# Editing a nanobody against a Lactobacillus intestinalis protein

The target is a pyridoxamine 5'-phosphate oxidase family protein from Lactobacillus intestinalis.

Target sequence: MRKEIPVLTDDLIKEKFLDIIVASFQTMIFATIDDNNHGHSNAADIELRDGEKLVFSTIVNGAFYNRLKKHPYISITGLKGDKTMNSLAFTVNGKVKEVDSSYLNKIYETHPEMKDIDATDPDSSKDTLRPFAIEPIDGQVYY

Starting nanobody, numbered sequentially along the chain: DVQLQASGGGSVQAGGSLRLSCVASQNISDFLEVGWYRQVPGSQRERVALIIGIFTFYAGSVEGRFTISRDNAKNSIYLQMNNLKPEDSAVYYCRAEDDLSYWGQGTQVTVSS

Predicted complex (target, then binder):
Amino acid sequence: MRKEIPVLTDDLIKEKFLDIIVASFQTMIFATIDDNNHGHSNAADIELRDGEKLVFSTIVNGAFYNRLKKHPYISITGLKGDKTMNSLAFTVNGKVKEVDSSYLNKIYETHPEMKDIDATDPDSSKDTLRPFAIEPIDGQVYY
Amino acid sequence: DVQLQASGGGSVQAGGSLRLSCVASQNISDFLEVGWYRQVPGSQRERVALIIGIFTFYAGSVEGRFTISRDNAKNSIYLQMNNLKPEDSAVYYCRAEDDLSYWGQGTQVTVSS
């Protein structure tokens, strides 16, 4: 369950931007490349923050997973709000790495609804998911 | 004692472009934050663009039109302003911050319709 964007001040954004991404955005656009240098987009969530890293998971051996293993760079973009409410738009570019399965345990602890999804989706389970961490290289934020 | 010298302001028609420069008296890599603010008479200074670490932060009103950059070798901070609008008219101040805030003297930007 994602929170509304807080009242945005310069100090809050400076200190809490990565926390706001995790707490307030649900679906983001993930961009990757394939072996032919063609871009691909898919929707997914960032599940955790670990220090300066952003953590997500995806199904092992799918097209997205395979692109990440071969081309370990990603761009993520989120947009939330409107002009009369708090608005935040961002792009974060980074390098990705598959990380230890303990991160998947932490995802399930933080997002217990994942167990309900596993029960209703035969392709989604803890055994089929693999966690990745994004180490940010740069980014742009509008607010 | 840090000194910031802003330049590049001027008068331009709506839709035009300007490039602001700010030269620092010491290495700008020493600062936690560098950026540009603007002020219209009778109002508080408002953030336009900041660089903090690997992230750049923009006011929503300048999205897609303004680009902040820096050149550490030249101790300079830049603001490229494209597609200027009359509401962008203001005095633009560069800022650098470590434990203290340091401000440039400002450069006037005037955009006519």

All structures and binding changes here are a computational model's predictions, not measurements.

## 1. Gly53Lys

What happens when Gly53Lys adds a long, positive side chain to the binder's CDR2, at a position with no steady target contact?

The design ranks higher, and Lys53 is carried forward. The lysine makes no steady contact either, so the contacts do not explain the gain. Longer-range attraction to the acidic target, or a less flexible loop, might contribute.

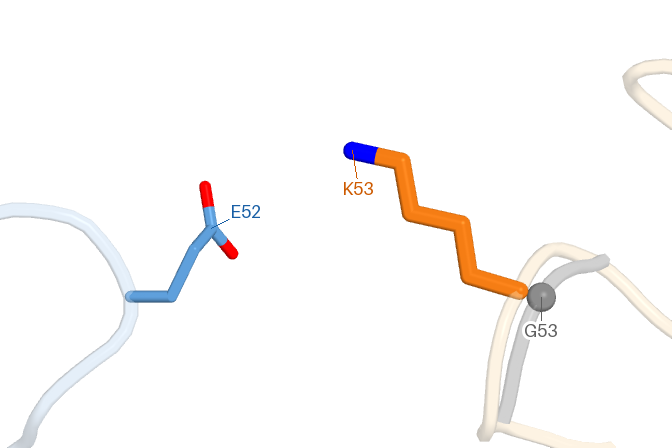
Gly53Lys is shown with the target's Glu52, with the old residue in gray, the new one in orange and the target in blue. Throughout, dashed lines are the polar contacts of just the one model drawn; the text counts only contacts that most of the models share.

## 2. Phe57Tyr

The binder's Phe57 rests against the target's Ile13, Val141 and Tyr143. Is there room for the hydroxyl that Phe57Tyr adds?

The result is a large predicted loss, and Phe57 stays. Tyr57 keeps only the Tyr143 contact, while the binder's Arg47 and Tyr58 lose hydrogen bonds to that residue's backbone. A polar tip probably suits this greasy patch poorly and unsettles the neighboring contacts.

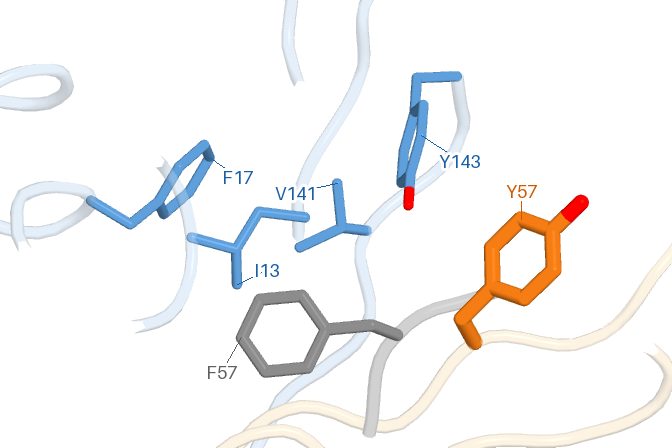
Phe57Tyr is shown with the target's Ile13, Phe17, Val141 and Tyr143.

## 3. Phe55Ala

How much does the ring of the binder's Phe55 matter? It lies against the target's Phe17, Val92, Asp138 and Gly139, and Phe55Ala cuts it back to a methyl group.

This variant ranks far lower and is dropped. The model cannot place it reliably on the target, so its contacts are unknown. The ring probably anchors CDR2 in a largely hydrophobic pocket that alanine cannot fill.

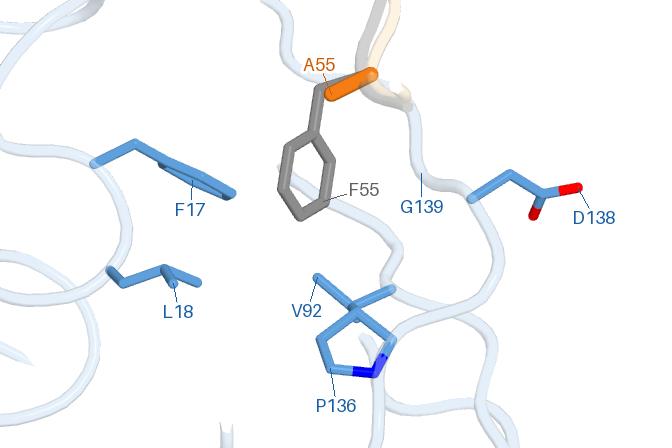
Phe55Ala, laid onto the earlier design's pose, is shown with the target's Phe17, Leu18, Val92, Pro136, Asp138 and Gly139.

## 4. Phe55Gln

Can a longer, polar side chain serve in that pocket? Phe55Gln puts an amide in place of the ring that touches the target's Phe17, Val92, Asp138 and Gly139.

A large predicted loss follows, again without a dependable binding arrangement, and Phe55 remains. Length alone seems insufficient: the pocket probably needs a broad nonpolar face, and an amide is costly to bury.

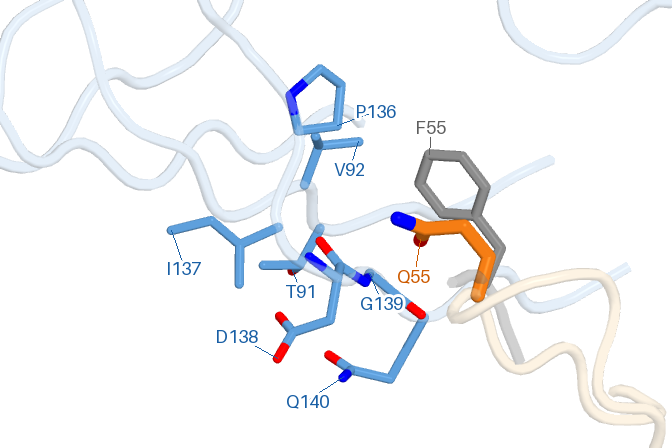
Phe55Gln, laid onto the earlier design's pose, is shown with target residues including Val92, Pro136, Asp138 and Gly139.

## 5. Tyr58Val

The binder's Tyr58 forms backbone hydrogen bonds with the target's Val141 and Tyr143 and leans on Tyr142. Will Tyr58Val, which brings in a small residue that favors strands, do the same job?

The design ranks lower, so Tyr58 is kept. Val58 preserves the backbone bonds and still touches Tyr142. Elsewhere, the binder's Phe55 reaches the target's Pro136, and its Thr56 loses a side-chain hydrogen bond to Gly139. Valine probably covers less of Tyr142 than an aromatic ring does.

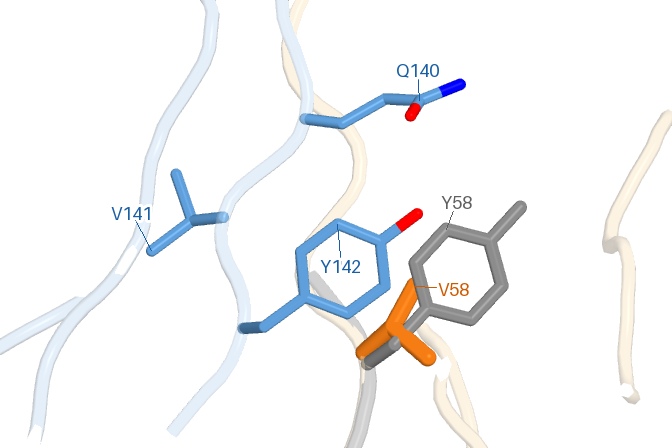
Tyr58Val is shown with the target's Gln140, Val141 and Tyr142.

## 6. Glu97Asp

In CDR3, the binder's Glu97 only grazes the target's Lys14. What comes of Glu97Asp, which keeps the charge but shortens its reach?

The ranking is about the same, and the edit is not adopted. Asp97 has no steady target contact, while the binder's Phe55 picks up Pro136. The glancing contact with Lys14 apparently contributes little.

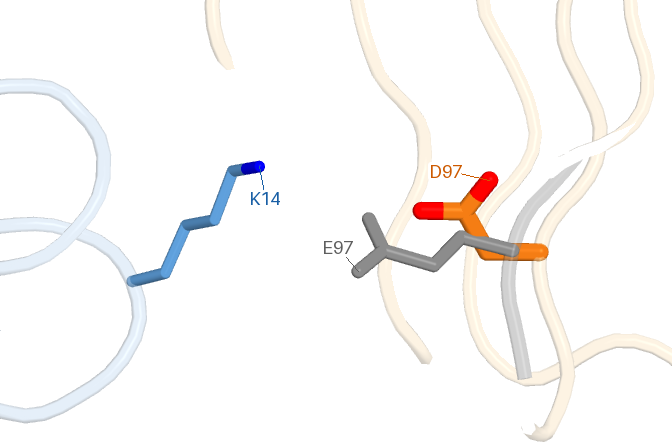
Glu97Asp is shown with the target's Lys14.

## 7. Phe55Trp

What if the ring that meets the target's Phe17, Val92, Asp138 and Gly139 grows larger, through Phe55Trp?

This brings a predicted gain, and Trp55 joins Lys53 in the best design so far. Tryptophan keeps Phe17, Val92 and Gly139 and extends to Leu18 and Pro136. The Asp138 contact drops away here, as does the side-chain hydrogen bond from the binder's Thr56 to Gly139. Taken with alanine and glutamine, this suggests that the pocket rewards a large aromatic surface.

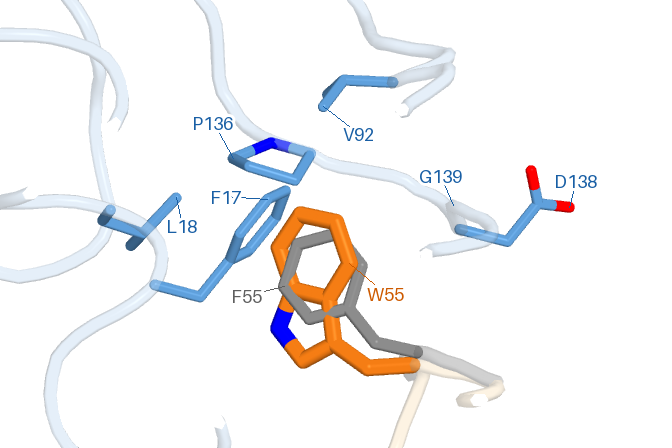
Phe55Trp is shown with the target's Phe17, Leu18, Val92, Pro136, Asp138 and Gly139.

## 8. Leu50Met

The binder's Leu50 just brushes the target's Lys14. Does the longer, more flexible side chain of Leu50Met make a difference?

Predicted binding is essentially unchanged, and Leu50 stays. Met50 does settle against Lys14, but the closer contact may be offset by the cost of holding a flexible side chain still.

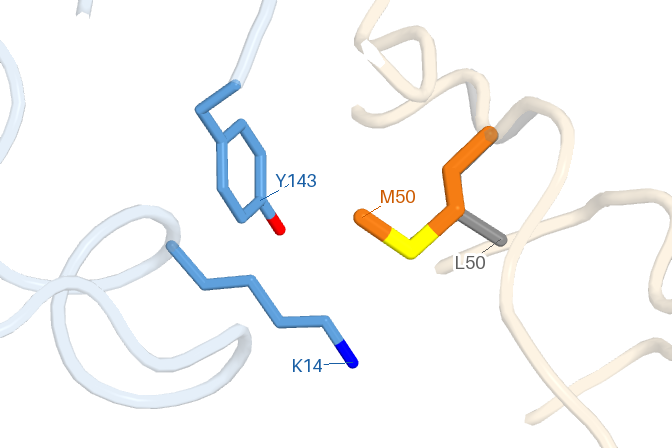
Leu50Met is shown with the target's Lys14 and Tyr143.

## 9. Phe57Val

Does the patch formed by the target's Ile13, Val141 and Tyr143 need the binder's Phe57, or will the smaller hydrophobe of Phe57Val do?

The variant ranks lower and is set aside. Val57 touches the same residues, but its surroundings shift. The binder's Glu33 loses its salt bridge with the target's Lys14 and moves close to the like-charged Asp10, which gains a hydrogen bond from the binder's Tyr37. The binder's Arg47 loses its bond to the Tyr143 backbone, and Trp55 loses Pro136. Phenylalanine seems to supply bulk that valine lacks, without tyrosine's polar tip.

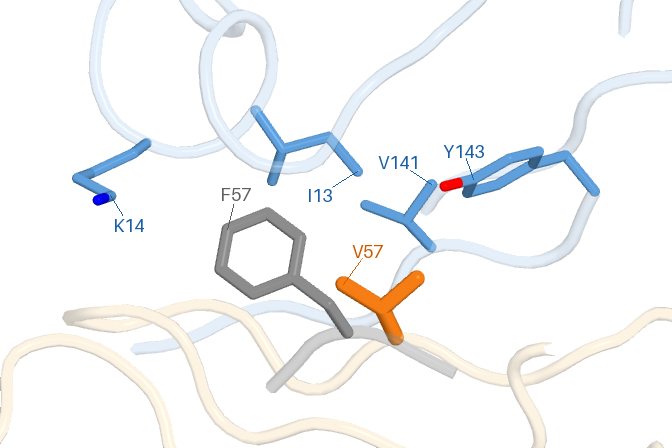
Phe57Val is shown with the target's Ile13, Lys14, Val141 and Tyr143.

## 10. Ile52Phe + Thr56Lys + Leu100Pro

The binder's Ile52 lies against the target's Lys14, Thr56 pairs its backbone with Gly139 and Val141, and Leu100 has no steady target contact. What does Ile52Phe + Thr56Lys + Leu100Pro do?

Together the edits give a predicted gain, and all three are carried forward. Phe52 still meets Lys14, Lys56 keeps the backbone pairing, and Pro100 makes no steady contact. Lys14 now also touches the binder's Phe57 and forms a salt bridge with its Asp98, although Asp98 comes near the target's like-charged Asp11. The binder's Ile54 loses its backbone bond to Gly139. Enclosing Lys14 more fully may help, but no single edit can take the credit.

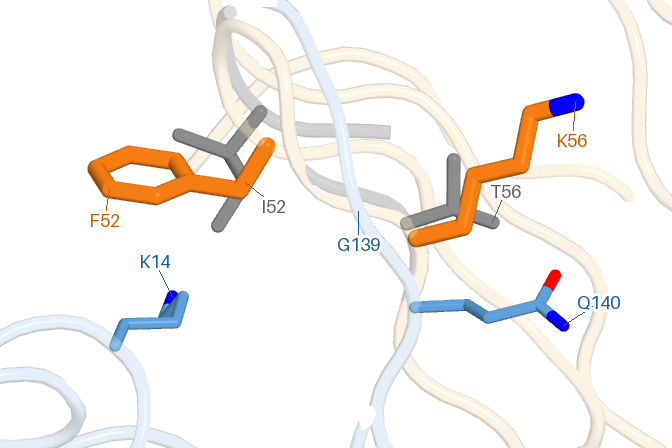
Thr56Lys and Ile52Phe are shown with the target's Lys14, Gly139 and Gln140.

## 11. Ala59Pro

How does the design respond to the rigid ring of Ala59Pro, where the binder's alanine only skims the target's Tyr142 and Tyr143?

It ranks about level with the best design so far, and Ala59 is retained. Pro59 touches those tyrosines just as lightly, and the binder's Leu50 moves against Lys14. Proline is probably tolerated because the backbone pairing runs through the neighboring binder residues, Tyr58 and Gly60.

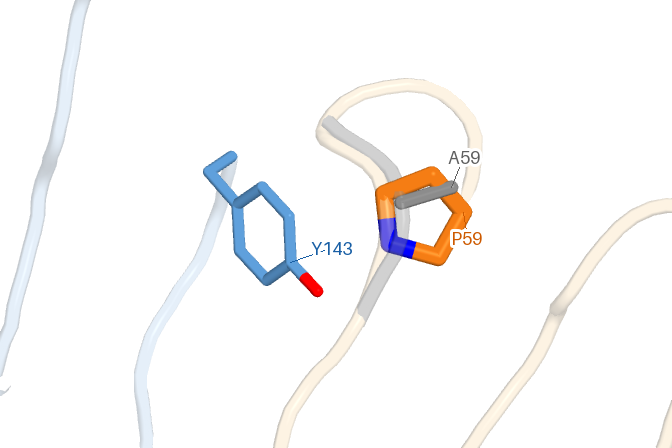
Ala59Pro is shown with the target's Tyr143.

## 12. Phe57Tyr + Tyr58Leu + Ala59Pro

The binder's Phe57 now contacts the target's Ile13, Lys14, Val141 and Tyr143. Tyr58 bonds to the backbone of Val141 and Tyr143 and rests on Tyr142, while Ala59 grazes both tyrosines. How does Phe57Tyr + Tyr58Leu + Ala59Pro fare?

The combination is a predicted loss, and none of it is kept. Each position retains its partners, and the binder's Leu50 again settles against Lys14, so the contacts do not explain the drop. Since Ala59Pro alone is neutral, the hydroxyl at 57 and the missing ring at 58 are likelier causes, though their effects cannot be separated.

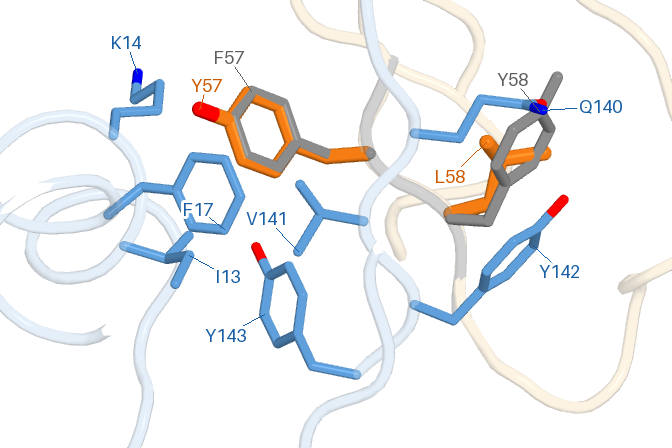
Phe57Tyr and Tyr58Leu are shown with target residues including Ile13, Lys14, Val141, Tyr142 and Tyr143.

## 13. Leu50Ala

Given that the binder's Leu50 makes only faint contact with the target's Lys14, what follows from trimming it with Leu50Ala?

The design ranks far lower, and leucine stays. Ala50 has no steady target contact, but losing so light a touch hardly accounts for the result. Because methionine is tolerated, hydrophobic bulk here may support the binder's own contact surface, perhaps by bracing the nearby aromatic rings.

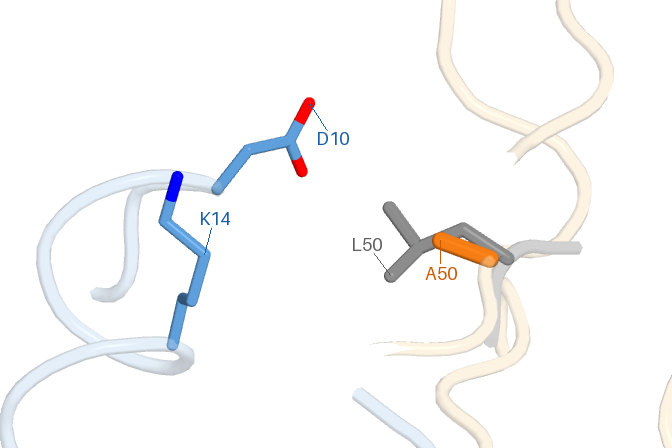
Leu50Ala is shown with the target's Asp10 and Lys14.

## 14. Ile54Val + Lys56Thr + Tyr58Leu

The binder's Ile54 lies along the target's Pro136, Ile137 and Asp138. Lys56 and Tyr58 pair with the strand from Gly139 to Tyr143, with Tyr58 also against Tyr142. What happens when Ile54Val + Lys56Thr + Tyr58Leu shrinks all three?

The outcome is a predicted loss, and the edits are discarded. Val54 gives up Pro136 but regains the backbone bond to Gly139. Thr56 adds a contact with Gln140, and both it and Leu58 keep their earlier partners. Reduced nonpolar coverage is a plausible cause, consistent with Tyr58Val, but no one edit is isolated.

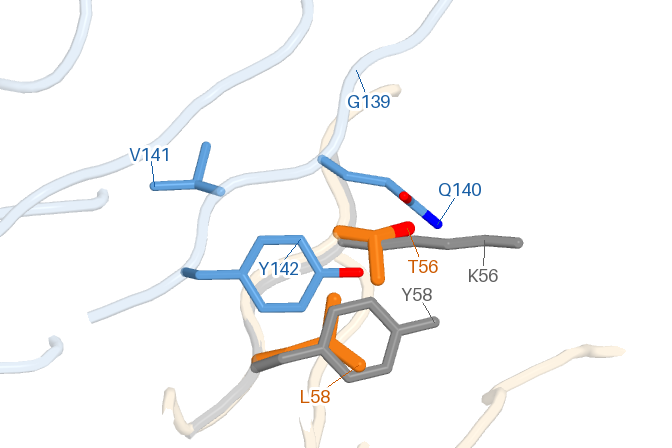
Tyr58Leu and Lys56Thr are shown with the target's Gly139, Gln140, Val141 and Tyr142.

## 15. Asp98Ser

The binder's Asp98 forms a salt bridge with the target's Lys14 but sits near the like-charged Asp11. What is the net effect of removing its charge with Asp98Ser?

The ranking hardly moves, and Asp98 remains. Ser98 makes no steady target contact, so the lost attraction and the relieved repulsion may roughly cancel.

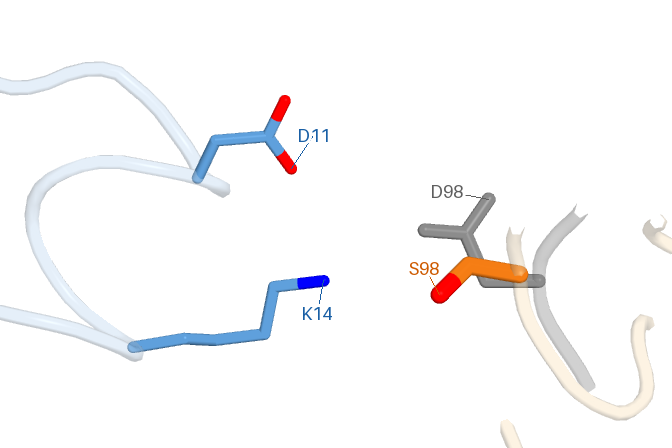
Asp98Ser is shown with the target's Asp11 and Lys14.

## What this target wants from a binder

The best design overall comes from trial 10 and carries Ile52Phe + Gly53Lys + Phe55Trp + Thr56Lys + Leu100Pro. It ranks far higher than the starting nanobody, and the model is confident in its predicted interface.

Final sequence: DVQLQASGGGSVQAGGSLRLSCVASQNISDFLEVGWYRQVPGSQRERVALIFKIWKFYAGSVEGRFTISRDNAKNSIYLQMNNLKPEDSAVYYCRAEDDPSYWGQGTQVTVSS

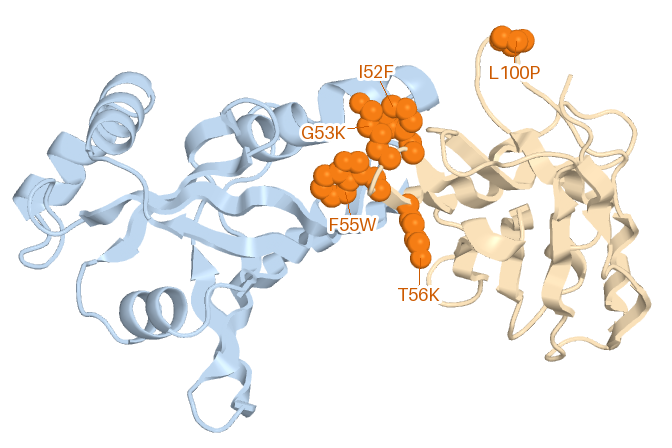
The whole final complex is shown with the target in pale blue, the binder in pale orange and the side chains that differ from the start as orange spheres.

The predictions favor a binder that pairs with the target's strand from Gly139 to Tyr143, using the backbones of binder residues 56, 58 and 60. Side chains then distinguish the designs. Position 55 does best with tryptophan, in the pocket lined by the target's Phe17, Leu18, Val92 and Pro136. Position 57 favors phenylalanine against Ile13, Val141 and Tyr143, and position 58 favors tyrosine against Tyr142. Position 50 needs hydrophobic bulk, such as leucine or methionine, despite its limited target contact.

Around this core, the binder's Glu33 and Arg47 form salt bridges with the target's Lys14 and Asp10, respectively, though neither is edited here. Lysine at binder position 53 is favored for reasons the contacts leave open, while Phe52, Lys56 and Pro100 are supported only as a group. The edits tried at 59, 97 and 98 make little difference.

The predictions argue against a small or polar residue at 55, a hydroxyl or a smaller side chain at 57, loss of the ring at 58, and alanine at 50.